An aspartate sits in the middle of this binding site, on a short loop between a strand and a helix, with a proline and a hydrophobic patch close by. It belongs to the target, an HPr-rel-A system PqqD family protein from Alphaproteobacteria, and the binder is a nanobody. All structures and binding effects described here are computed, not measured.

Target sequence: MLRQAQHERGGGGRYVAAAADTLRIAPLDTLTAIYHRASGITHIVDSPVPELLEALSEPRSLSDLLGQLATDYDLTDADPAALTERLAELEAAGLVSRV

Starting nanobody: EVQLLESGGGEVQPGGSLRLSCAASGFTFSRRSMSWYRQAPGKQREWVSTIGVLGIKSYAESVKGRFTISRDNAKNTLYLQMSSLRAEDTAVYYCATTGTESLILTLDEYGYWGQGTLVTVKP

Computed backbone of the complex, before any changes:
Amino acid sequence: MLRQAQHERGGGGRYVAAAADTLRIAPLDTLTAIYHRASGITHIVDSPVPELLEALSEPRSLSDLLGQLATDYDLTDADPAALTERLAELEAAGLVSRV
Amino acid sequence: EVQLLESGGGEVQPGGSLRLSCAASGFTFSRRSMSWYRQAPGKQREWVSTIGVLGIKSYAESVKGRFTISRDNAKNTLYLQMSSLRAEDTAVYYCATTGTESLILTLDEYGYWGQGTLVTVKP
């Protein structure tokens, strides 16, 4: 589809988490339950989903997000491709969107 | 088949240190989050620490500043460095992971566990 090809080529889009007032978040040992009020769906998510959503409370580019995570969590070998893959997963679930 | 084998437990004095290891096989180690849990006799299993697929580490409040989780993806090994050990740290420690590479799980997915390694902090 044209939209998918176009944003891949640009590489500079911004990501943002679903608005905080649309989510109810509760810890579940190592995992986290996220209730999405608009859809009524509860997601059970693993690390680092809660950390990604927190960092995306404001829109950020991939490079800004990676830098923020590296600073906040002392990451040594953060992989932009791995991060992109995980953001696509969250986007497909409606927890993250492009702006 | 997921296999997790913990080692490194033993007896230590209060204030002592131990390093636990977990050898993993049967899955792509680098694509799964890895966790440590512990269970003291007569108590429910409690979460200790997690290291995610991007390397983000988290800790239960009771162990922050004393325990350090790490992973070596080349060796398929998870570690827990424990220091300043106390009597309340006495427990069987378990290595754990999920059944999927996805960060978003269905409700019918659940964790995989090793057999555990005993840590005893002597009085």

Numbering runs sequentially along each chain, with no antibody scheme. The aspartate is target D46, which hydrogen-bonds to binder S33 in CDR1. CDR2 sets L54 and I56 against target P48, while in CDR3, L103 and L105 pair backbones with target D46 and I44. This design is the first baseline.

T50H with S102Y leaves the modelled interface about as good as before. In CDR2, H50 replaces a hydrogen bond to target T30 with one to D46 and rests against T30 and S47. In CDR3, Y102 leans on target E89, where serine made a hydrogen bond. The exchanges may cancel, and neither is kept.

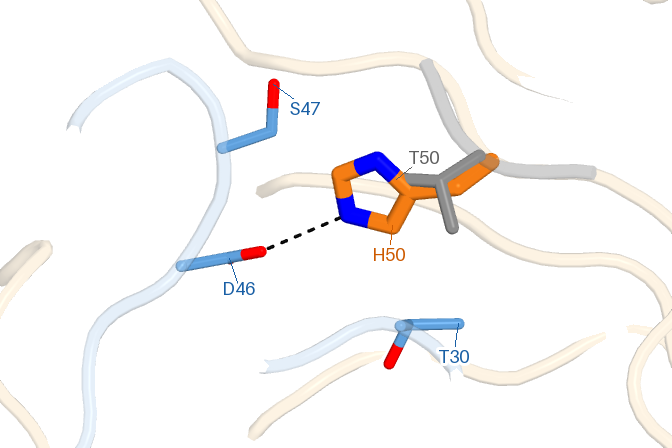
T50H beside target T30, D46 and S47, with the old side chain gray, the new one orange and target residues blue. Here and below, any dashes link polar atoms that lie close in one sampled model; the description keeps to bonds found in a majority of the models.

The combination L54R, G55Q and T98S is computed to be strongly unfavorable. In the baseline, binder L54 nestles among target P48, A82 and L83, while G55 and T98 only graze the target. The variant has no reliable pose. A charge in that nonpolar patch is a plausible cause, though the three changes are not separated.

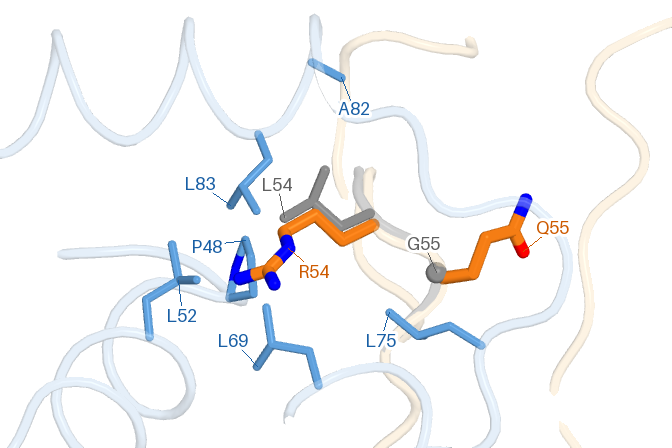
L54R and G55Q laid onto the baseline pose, near target P48, L75, A82 and L83.

With G52Q, V53I and G55F, the modelled interface deteriorates sharply. The original CDR2 residues lightly touch target S47, P48, L75 and R86, and the variant cannot be placed with confidence. All three changes add bulk, so the loop may simply lack room.

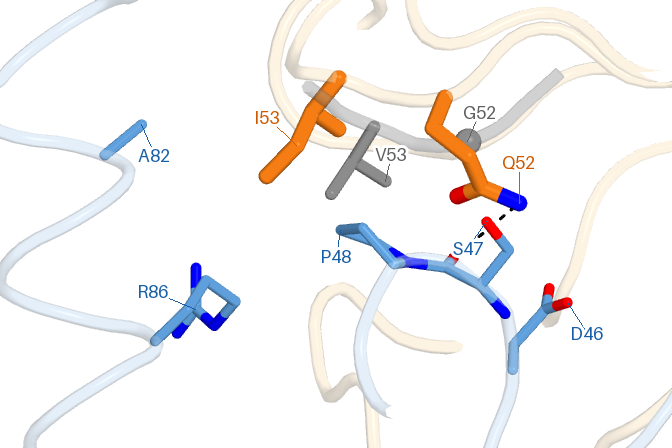
G52Q and V53I near target D46, S47, P48 and R86.

S35R, E101M and S102M together are computed to be roughly neutral. Binder R35 in CDR1 gains a salt bridge to target D46 and hydrogen bonds to T30, and M102 lies against target V49, E89 and L90. However, the hydrogen bonds from binder 101 and 102 disappear and the pose shifts, pulling I56 and L103 off target P48 and breaking the backbone bond to D46. Gains seem to offset losses, and the baseline stands.

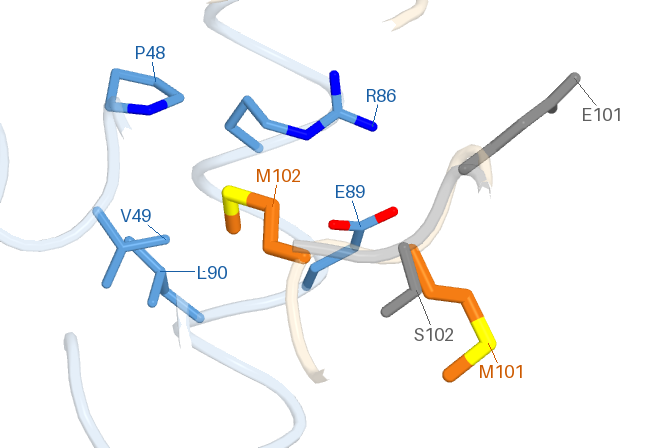
S102M and E101M near target V49, R86, E89 and L90.

Pairing R31T with L54N is computed to be highly unfavorable. The changes remove the CDR1 arginine that forms a salt bridge with target E85 and put a polar amide where leucine covered target P48, A82 and L83. No dependable pose emerges, and either loss could be responsible.

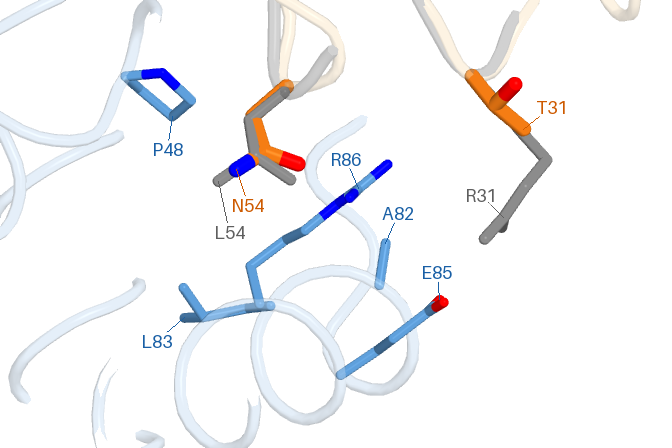
L54N and R31T laid onto the baseline pose, near target P48, A82, L83 and E85.

I56W alone makes the modelled interface deteriorate severely. Binder I56 fits among target P48, E51, Y73 and L75, whereas the tryptophan variant finds no convincing placement. Both residues are hydrophobic, which points to size or shape as the problem.

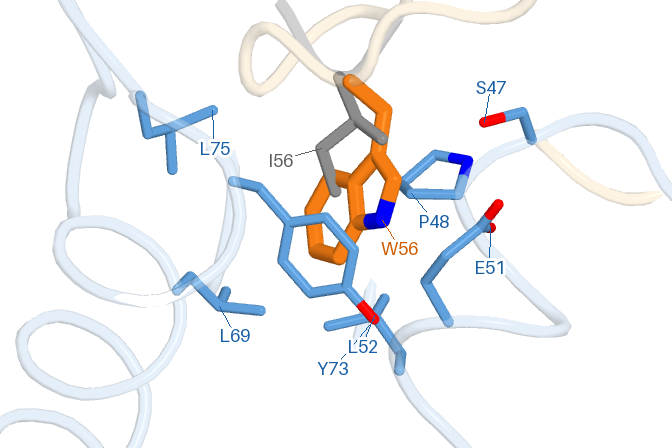
I56W among target P48, E51, Y73 and L75.

L105Y is computed to be unfavorable on this baseline. Binder L105 meets target I44 through both backbone and side chain, and with tyrosine the pose becomes uncertain. Perhaps CDR3, as arranged here, cannot accommodate the ring.

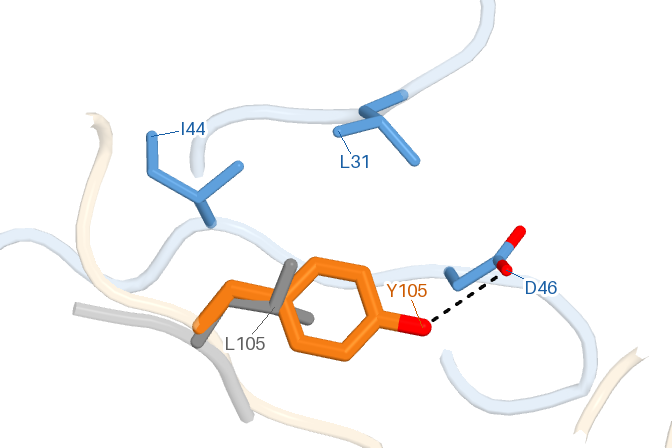
L105Y beside target L31, I44 and D46.

The modelled interface also deteriorates with T98S. This CDR3 threonine just brushes target D46, and serine makes no lasting contact. So faint a contact hardly explains the result.

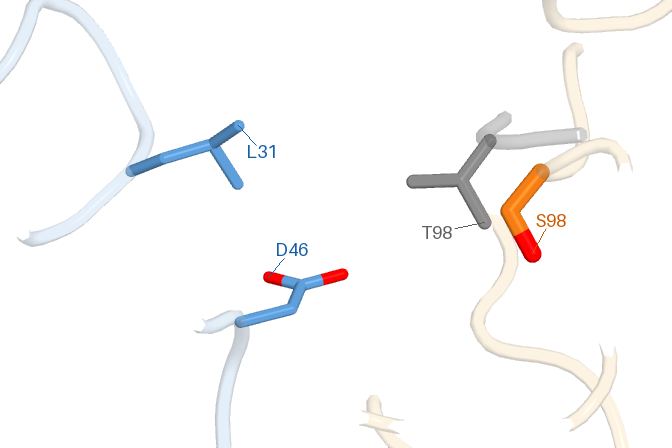
T98S near target L31 and D46.

For S33M, S35T and G55Y, the computed effect is very unfavorable. Methionine lacks the hydroxyl that binder S33 can offer target D46, and tyrosine adds a ring where glycine skimmed target L75. Binder S35 has little contact to lose. Without a trustworthy pose, the cause remains open.

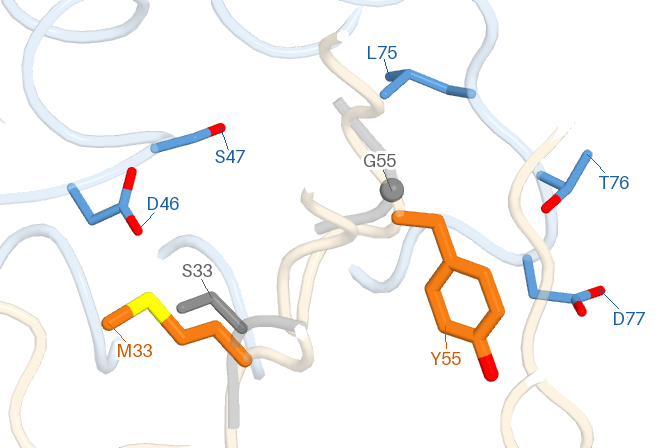
G55Y and S33M near target D46, S47, L75 and T76.

K57R with I104L is computed to be favorable. Binder K57 in CDR2 had no stable partner, but R57 forms a salt bridge and a backbone hydrogen bond with target D74 and lies along T76. In CDR3, residue 104 leaves target L90 and only grazes I44, and L103 loses its backbone bond to target D46. The new hold on an acidic loop is an attractive explanation, although K57R is not tested alone. Both changes enter the baseline.

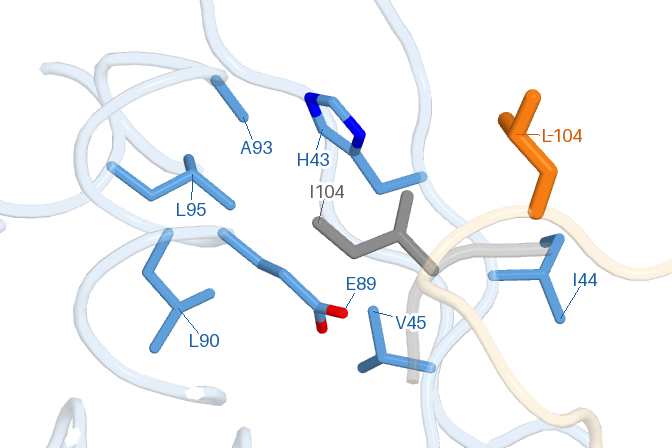
I104L near target H43, I44, L90 and L95.

On adding L54W, S102E and Y110N, the modelled interface deteriorates greatly. In the baseline, binder L54 contacts target P48 and L83, S102 brushes target R86, and Y110 in CDR3 covers target L31. The variant has no secure pose. Crowding at 54, an acid near target E89 and the loss of an aromatic contact could each contribute.

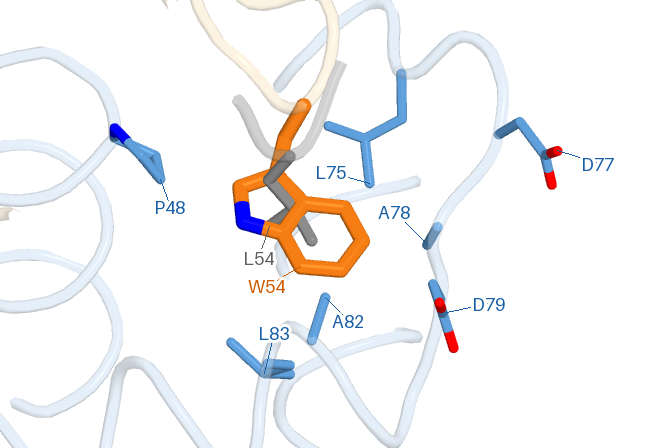
L54W near target P48, L75, A82 and L83.

L105Y is tried again on the current baseline, and the modelled interface improves. Leucine here rested on target L31 and I44. Tyrosine makes a backbone bond with target I44, lies along I44, V45 and D46, and hydrogen-bonds to D46, while binder L107 picks up target L28. The same change was unfavorable before K57R and I104L, so its value depends on context, possibly on how its neighbour at 104 sets the loop. Y105 is carried forward.

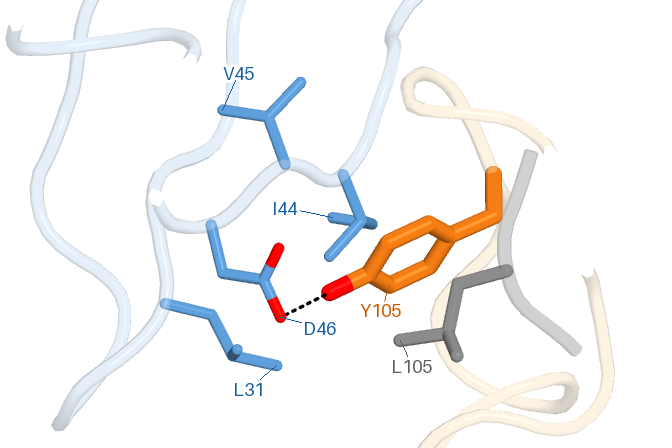
L105Y beside target L31, I44, V45 and D46.

The variant with F29V, L103I and L107V is computed to be favorable and becomes the baseline. Binder I103 keeps leucine's contacts with target V49, R86, E89 and L90, and residue 107 moves from target L28 to I44. Residue 29 in CDR1 makes no persistent contact either way. Target R86 gains packing from binder L54 but loses a backbone hydrogen bond with R31. The β-branched side chains may fit CDR3 more snugly, but the contacts single out no cause.

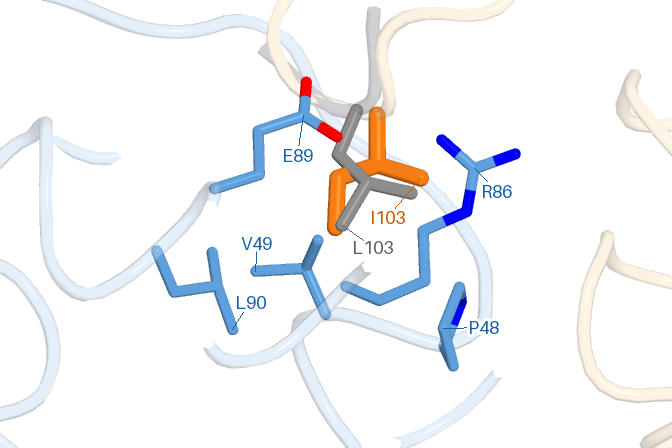
L103I among target V49, R86, E89 and L90.

With S102L, L104I and Y105L, the modelled interface deteriorates. Binder L102 touches target E89 without serine's hydrogen bond. L105 keeps the backbone bond to target I44 but loses tyrosine's bond to D46 and its packing on I44 and V45. Binder V53 and V107 also lose contacts. New ones, including a salt bridge from binder R71 to target D77, apparently do not compensate.

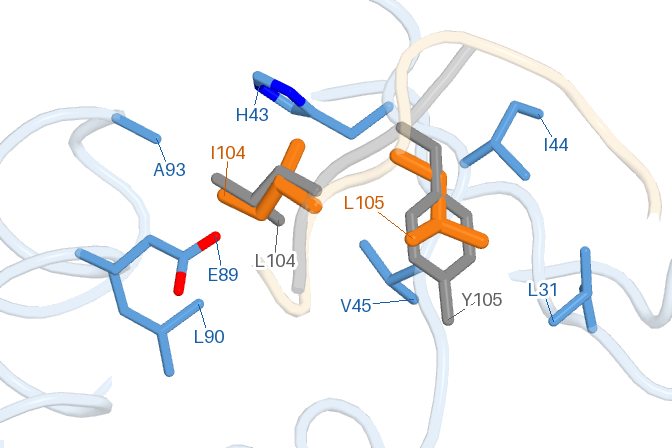
L104I and Y105L near target L31, H43, I44 and L90.

G55L with I103M is computed to be markedly unfavorable. Binder M103 retains isoleucine's contacts and adds target P48. L55 touches target D77 but gives up glycine's backbone bond to T76, and binder R57 slips off T76 too. The visible losses lie in CDR2, though a cost from methionine cannot be excluded.

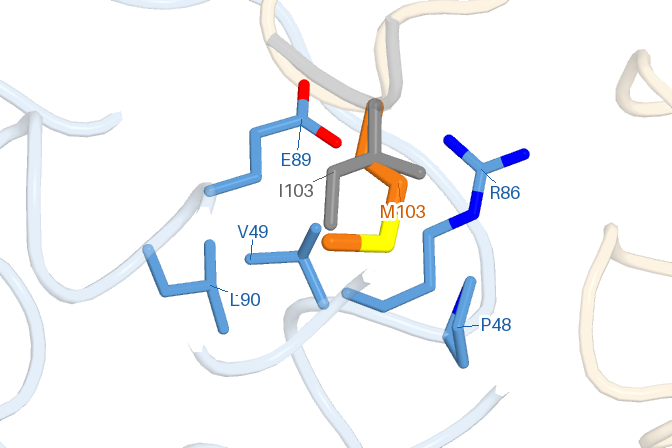
I103M among target P48, V49, R86, E89 and L90.

L104I by itself is computed to be about neutral and is not retained. Both isomers contact target H43 and L90, with leucine also reaching L95 and isoleucine V45. Other contacts come and go, including a regained backbone bond from binder I103 to target D46. In this setting, either side chain seems to serve.

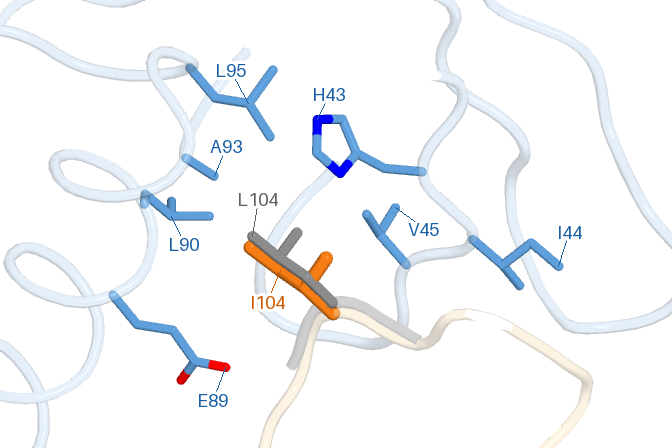
L104I near target H43, V45, L90 and L95.

The best design overall carries F29V, K57R, L103I, I104L, L105Y and L107V. Its interface is confidently modelled and is computed to be far more favorable than the starting one.

Final nanobody: EVQLLESGGGEVQPGGSLRLSCAASGFTVSRRSMSWYRQAPGKQREWVSTIGVLGIRSYAESVKGRFTISRDNAKNTLYLQMSSLRAEDTAVYYCATTGTESILYTVDEYGYWGQGTLVTVKP

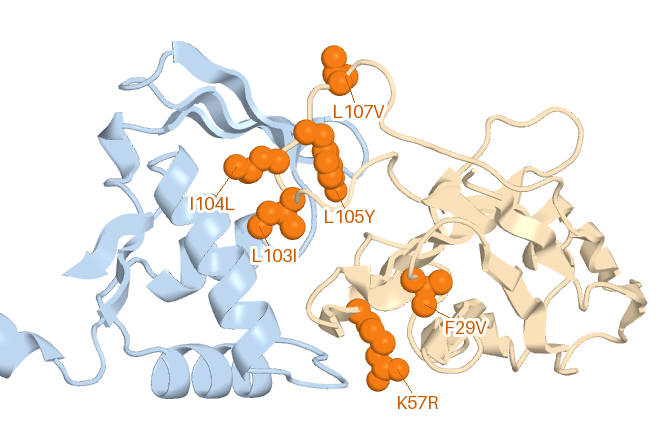
The final complex, with the target pale blue, the binder pale orange and side chains that differ from the start as orange spheres.

The predictions favor a binder that grips both sides of target D46. In CDR3, that means aliphatic residues at 103 and 104 against target V49, L90 and H43, with valine at 107 on I44 and tyrosine at 110 on L31. Tyrosine at 105 can pair with the target strand and hydrogen-bond to D46, although it is favored only with R57 and L104 in place. In CDR2, the preferred pattern is medium-sized hydrophobic residues at 54 and 56, glycine at 55 and arginine at 57 facing target D74. Binder R31, S33 and S102 supply polar partners for target E85, D46 and E89.

The predictions argue against tryptophan at binder 56 and serine at 98. Every variant replacing L54 or G55 also fares much worse, always alongside other changes, so added bulk or polarity at that CDR2 tip is best avoided.